Engineer: The target is bacterial holo-[acyl-carrier-protein] synthase: MIVGVGVDVVDVPRFRAQLERTPALRARLFTEDERDLPLRSLAARFAAKEAIAKAMGAPPGMMWHHCWIPRPDHGDGRPTVHLTGTVQAQAEALGITHWHLSLSHDGDVATAYVVAERRAAEEESA

The starting nanobody, numbered sequentially along its chain, is: QVQLQESGGGLVQAGGSLRLSCAASGSDIEFLQMGWYRQAPGKLRELVAAIMLSGGTFYADSVKGRFTISRDNAKNTVYLQMNSLKAEDTAVYYCNAGYGDSETPYIYWGQGTQVTVSS

The predicted pose of the binder on its target:
Amino acid sequence: MIVGVGVDVVDVPRFRAQLERTPALRARLFTEDERDLPLRSLAARFAAKEAIAKAMGAPPGMMWHHCWIPRPDHGDGRPTVHLTGTVQAQAEALGITHWHLSLSHDGDVATAYVVAERRAAEEESA
Amino acid sequence: QVQLQESGGGLVQAGGSLRLSCAASGSDIEFLQMGWYRQAPGKLRELVAAIMLSGGTFYADSVKGRFTISRDNAKNTVYLQMNSLKAEDTAVYYCNAGYGDSETPYIYWGQGTQVTVSS
Repeated sequence: MIVGVGVDVVDVPRFRAQLERTPALRARLFTEDERDLPLRSLAARFAAKEAIAKAMGAPPGMMWHHCWIPRPDHGDGRPTVHLTGTVQAQAEALGITHWHLSLSHDGDVATAYVVAERRAAEEESA
Repeated sequence: QVQLQESGGGLVQAGGSLRLSCAASGSDIEFLQMGWYRQAPGKLRELVAAIMLSGGTFYADSVKGRFTISRDNAKNTVYLQMNSLKAEDTAVYYCNAGYGDSETPYIYWGQGTQVTVSS
């Protein structure tokens, strides 16, 4: 069952300008696992975190370090959603058990698409 | 600390329009998730609209197509344009600002402004 869907699009030049104006912003938005990624990869992860928030109904005060998308190991891994703390608690309150994430960047645009899914643990008479 | 001041509420006829304003001080709204919530008597506070750091917007289904959230970073102000108002829109409207850039969430609320839609 789909609990929510989120999409976000980030203008990469505008995002670069935001980071340049506020040098602490990179550390505010990204964990140590994410922070040293190239700009377009950071923009895609920013879009992903915003899309995740939208899929959960845009709760106030998104804790950016409680949600991250690490660099895939060994080059052929898909990016995955990792939650902890308050974001994990919110996902559990909504009954979300699975996240499906797609990232893209091309030219001046980074985008993320997210589906939040509740899979029922089925144990009736079986 | 972030302080939020709402204005623009009042009495309006059904089908009319209002624009709410939320002026922020103490931080730049460009770096905050901003939103509007409302609370009718006897009901829980509910999200109306949010504007994300990316500039993307989110709306409750009950207001989609009628309400528009926007921001003016130069004036450090967020707006809620409310068109085609209905009696069901009667509530106290609250501005909200927040960010969670570390282990400490920061969530701020305004004082609220009353919107009353007469039928």

Analyst: Every structure and outcome here is computed, not measured.

Engineer: The first round is D101Y, in the binder's CDR3. D101 rests against the target's R28 and forms a salt bridge with it. Does this strengthen or weaken the modelled complex?

Analyst: It is predicted to weaken it, and no reliable pose emerges. Tyrosine lacks the negative charge that pairs with arginine, which may explain the loss.

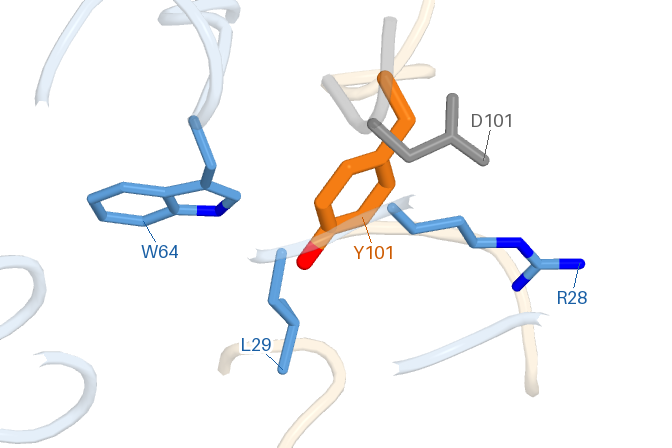
D101Y near the target's R28, L29 and W64, with the old side chain gray, the new one orange and target residues blue. Only one of the repeated predictions is pictured each time, with dashes for its possible hydrogen bonds; the text follows the consensus of the predictions, so the two can differ.

Engineer: Is the binder predicted to bind better with I107L? I107, in CDR3, lies against the target's P60.

Analyst: No, the prediction is worse, with an uncertain pose. Both residues are hydrophobic, so the position of the branch may matter for fitting against proline.

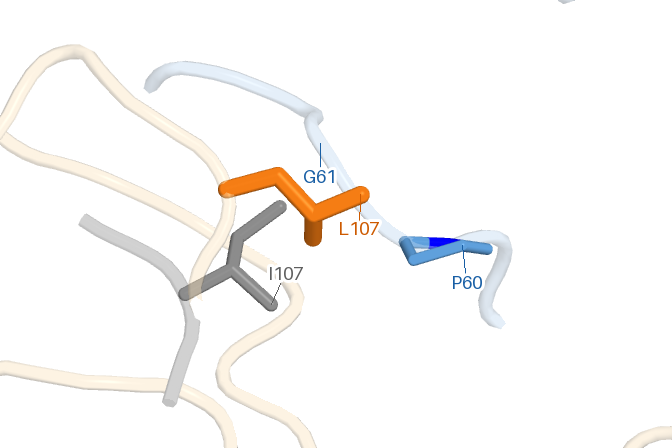
I107L beside the target's P60 and G61.

Engineer: Next come N96D, D101N and E103K, all in CDR3. N96 grazes the target's P60, D101 pairs with R28, and E103 brushes M63 and H66. Are these expected to enhance or reduce affinity?

Analyst: They are expected to reduce it sharply, leaving no dependable pose. The R28 charge pair is again removed, but with three charges changing, the cause is unclear.

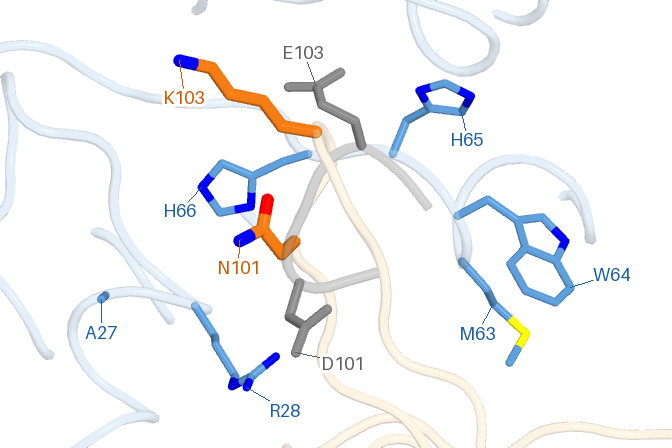
D101N and E103K near the target's R28, M63, H65 and H66.

Engineer: What do F31V, L53K and S102G do to the modelled complex? F31 in CDR1 touches the target's Q18, T22 and L25. L53 in CDR2 meets F46 and W64, and its backbone hydrogen-bonds to E50. S102 in CDR3 skims M63 and H65.

Analyst: They are predicted to weaken it greatly, and its geometry is unresolved. Placing charged lysine against aromatic rings could be costly, though this round cannot separate the replacements.

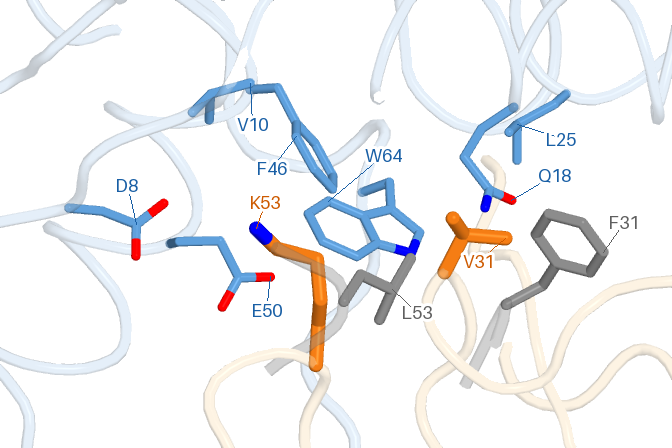
L53K and F31V near the target's Q18, L25, F46, E50 and W64.

Engineer: Is predicted binding better with F58N, S102E and P105S? F58 in CDR2 covers the target's G57 and A58, S102 skims M63 and H65, and P105 in CDR3 leans on M63.

Analyst: No, computed binding is worse, with no trustworthy pose. Two nonpolar contact residues turn polar, which plausibly costs packing.

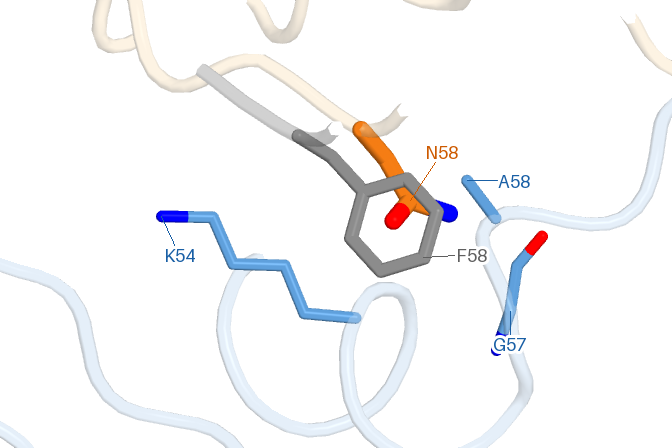
F58N beside the target's K54, G57 and A58.

Engineer: And the expected affinity with F58L, D101W and E103F? The old residues respectively cover the target's G57 and A58, pair with R28, and brush M63 and H66.

Analyst: It is expected to fall, and the binder's placement is uncertain. Losing the ring at 58, losing the acids or crowding CDR3 could each contribute.

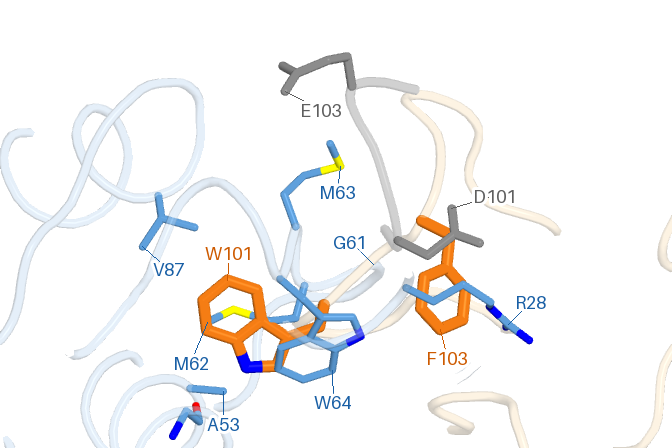
D101W and E103F, laid onto the earlier design's pose, near the target's R28, M62, M63 and W64.

Engineer: Do M52L, G98S and P105R strengthen or weaken the modelled complex? M52 in CDR2 lies against the target's E50 and K54. In CDR3, G98 hardly reaches G61, and P105 leans on M63.

Analyst: They are predicted to strengthen it greatly, and all three carry forward. L52 keeps methionine's contacts, R105 rests on the target's G61, and S98 fits against P60 while hydrogen-bonding to the G61 backbone. The binder's F31 also gains a backbone hydrogen bond to R28. Serine's small hydroxyl plausibly anchors the target's loop, but no replacement can take sole credit.

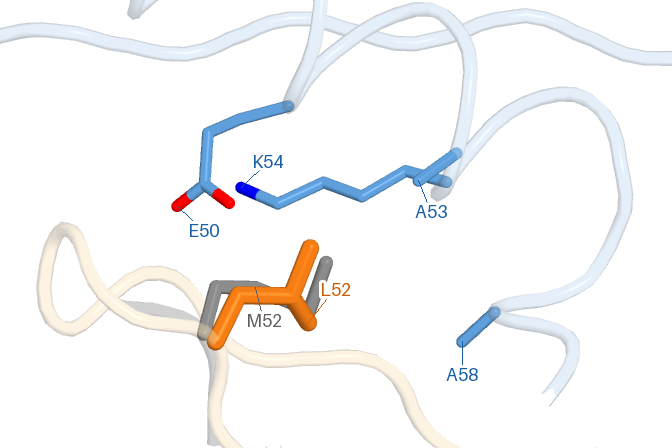
M52L beside the target's E50, A53, K54 and A58.

Engineer: Is that design predicted to bind better with L53I, G56S and R105V? L53 touches the target's F46, W64 and, through its backbone, E50. G56 in CDR2 grazes D8 and K54, and R105 rests on G61.

Analyst: No, it is predicted to bind worse. I53 keeps the aromatic contacts, but its backbone bonds to the target's Q18 instead of E50. S56 hydrogen-bonds to D8 and K54, and V105 touches G61 and M63. These contacts do not explain the decline.

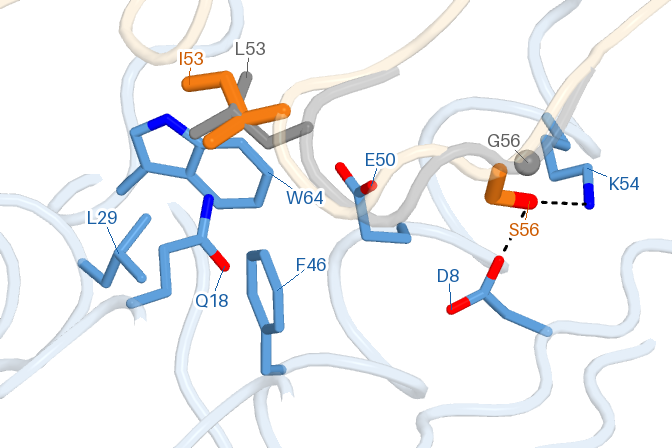
L53I and G56S near the target's D8, Q18, F46, E50, K54 and W64.

Engineer: Is F58D alone expected to enhance or reduce affinity? F58 covers the target's G57 and A58.

Analyst: It is expected to reduce it strongly, with no credible pose. Glycine and alanine offer a surface that probably suits a flat ring far better than a water-loving carboxylate.

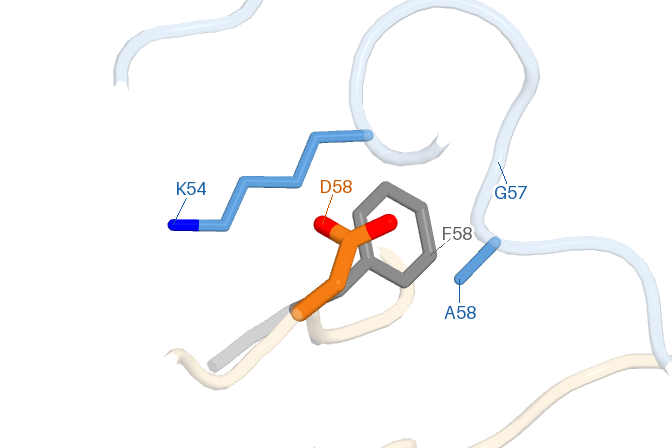
F58D beside the target's K54, G57 and A58.

Engineer: What does F31V alone do to the modelled complex? F31 now touches the target's T22 and L25, with its backbone bonded to R28.

Analyst: It is predicted to strengthen it greatly, giving the best design so far. V31 keeps those contacts. The binder's E30 and L53 gain backbone hydrogen bonds to the target's Q18, and Y99 settles against R28, while L53 leaves W64. The smaller side chain may let neighbouring residues seat better. The earlier loss involving F31V therefore may reflect its companions or the different background.

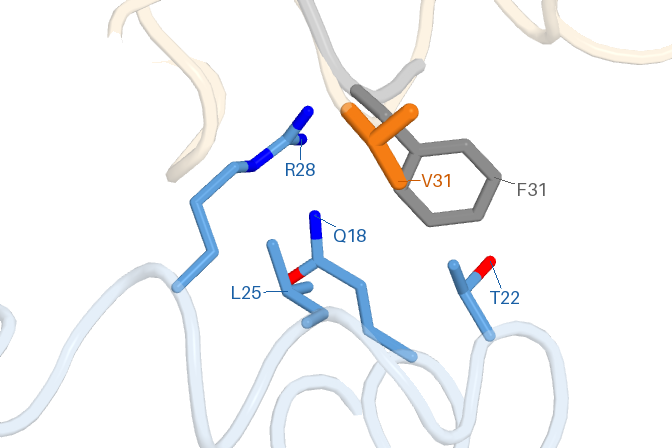
F31V among the target's Q18, T22, L25 and R28.

Engineer: Is computed binding better with S98L? S98 sits against the target's P60 and hydrogen-bonds to the G61 backbone.

Analyst: No, the prediction is far worse, and the pose becomes unreliable. Leucine's side chain cannot make that bond and is probably too bulky here.

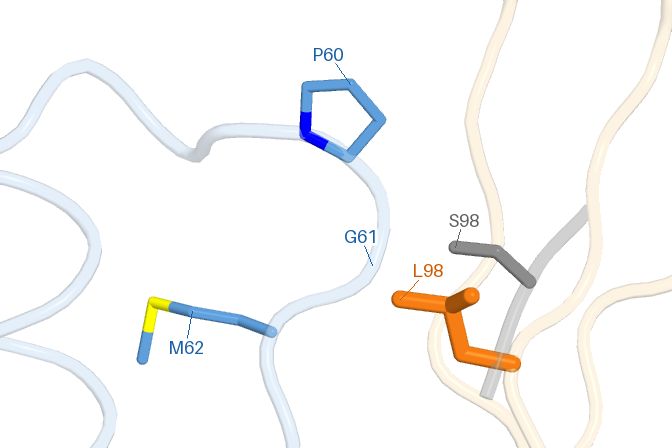
S98L beside the target's P60, G61 and M62.

Engineer: How are E30R, L53M and Y99R expected to affect affinity? E30 in CDR1 has a salt bridge to the target's R21 and a backbone bond to Q18. L53 touches F46, with backbone bonds to Q18 and E50. Y99 in CDR3 lies against R28.

Analyst: They are expected to reduce it sharply. R30 lies against the target's R21 and R99 approaches R28, so repulsion is a likely contributor. M53 adds contacts with L29 and W64 but loses the Q18 bond, and the binder's V31 lets go of L25 and R28.

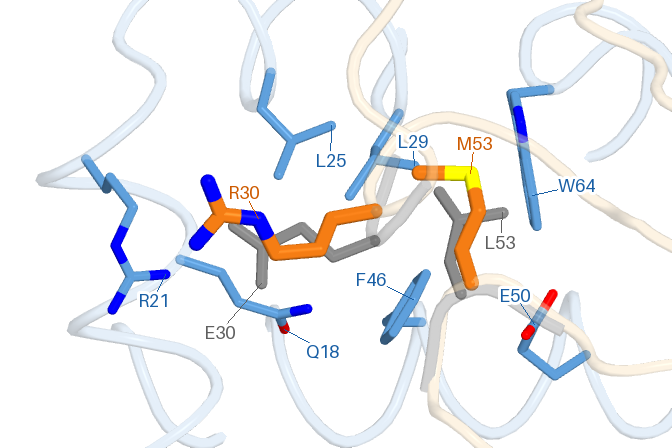
L53M and E30R near the target's Q18, R21, L29, F46 and W64.

Engineer: Does L53I alone strengthen or weaken the modelled complex? L53 has those same contacts with the target's F46, Q18 and E50.

Analyst: Neither, by prediction, so leucine stays. Isoleucine, equally hydrophobic and similar in size, preserves them all. That hints that G56S or R105V drove the earlier decline, although the background differed.

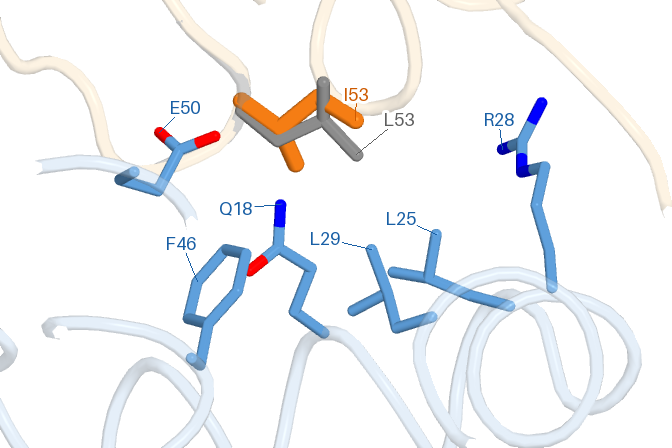
L53I near the target's Q18, F46 and E50.

Engineer: Is the binder predicted to do better with L52Q, Y99F and D101S? L52 rests on the target's E50 and Y99 on R28, while D101 now only grazes M63.

Analyst: No, computed binding is far worse, with no settled pose. Making position 52 polar or removing tyrosine's hydroxyl or aspartate's charge might matter, but the effects cannot be separated.

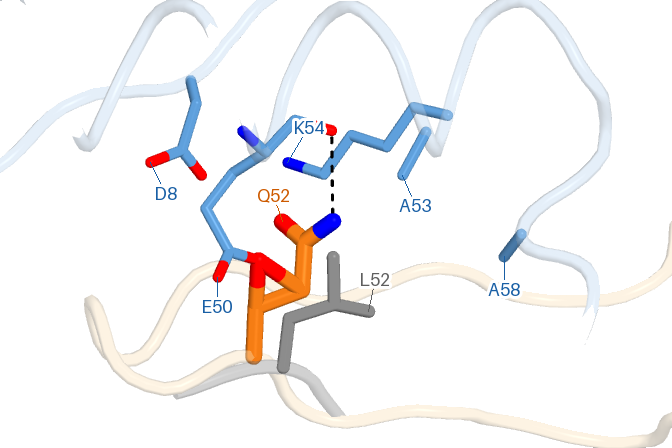
L52Q near the target's E50, A53 and K54.

Engineer: Is E30Y expected to enhance or reduce affinity? E30 pairs with the target's R21 and bonds to Q18 through its backbone.

Analyst: It is expected to reduce it strongly. Y30 keeps the backbone bond and lies against the target's Q18 and R21, and the binder's G100 gains a backbone bond to M62. These apparently cannot make up for the lost salt bridge.

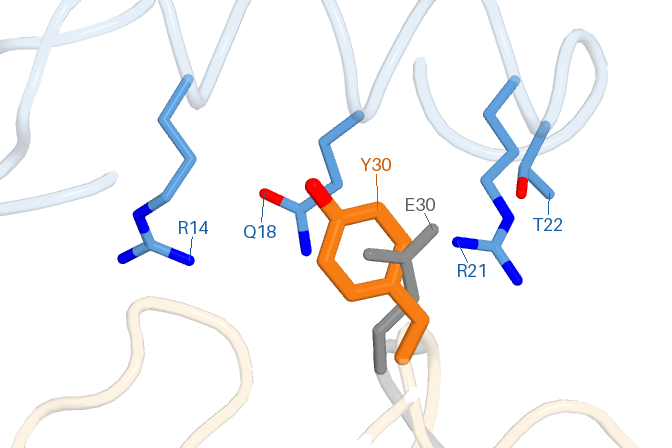
E30Y near the target's R14, Q18, R21 and T22.

Engineer: What does L53Q do to the modelled complex? L53 touches the target's F46, with backbone bonds to Q18 and E50.

Analyst: It is predicted to weaken it greatly. Q53 keeps the same partners, so contacts alone do not explain this. Since isoleucine is tolerated, the likely cost is shielding a polar amide from water beside F46.

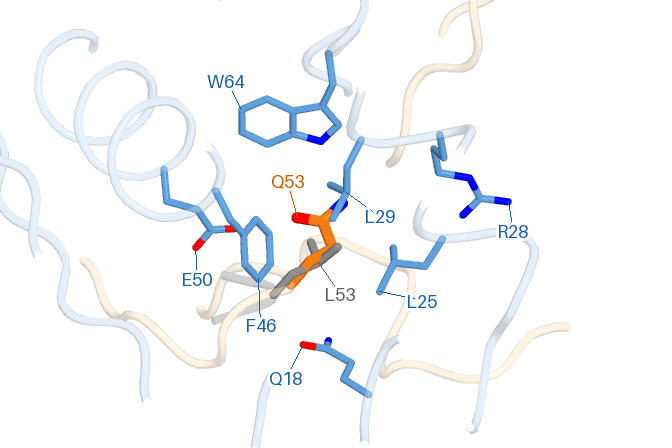
L53Q near the target's Q18, F46 and E50.

Engineer: Which design is best overall?

Analyst: The one carrying F31V, M52L, G98S and P105R, with a confidently modelled interface and far better predicted binding than the start: QVQLQESGGGLVQAGGSLRLSCAASGSDIEVLQMGWYRQAPGKLRELVAAILLSGGTFYADSVKGRFTISRDNAKNTVYLQMNSLKAEDTAVYYCNASYGDSETRYIYWGQGTQVTVSS

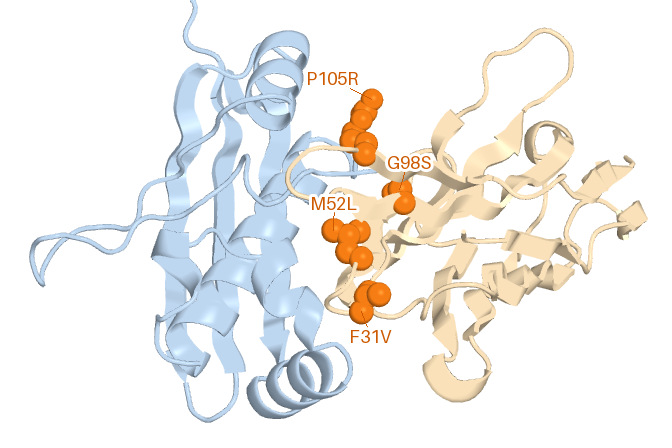
The final complex, target pale blue and binder pale orange, with side chains that differ from the start as orange spheres.

Engineer: What does this target want from a binder?

Analyst: In CDR1, the predictions favor an acid at 30 facing the target's R21 and compact valine at 31 against T22 and L25. In CDR2, they favor leucine or isoleucine at 53 against F46 and phenylalanine at 58 over G57 and A58. In CDR3, they favor small, polar serine at 98 and isoleucine at 107 beside P60.

The binder's L52 on the target's E50, Y99 on R28 and R105 on G61 and M63 also contribute contacts, though none is varied alone. Unchanged throughout, Q33 hydrogen-bonds to the A58 and P59 backbone, and S54 to D8 and E50.

The predictions argue against polar side chains at 53 or 58, bulk at 98, positive charges facing the target's arginines, and replacing D101, even though its salt bridge is absent from the final model.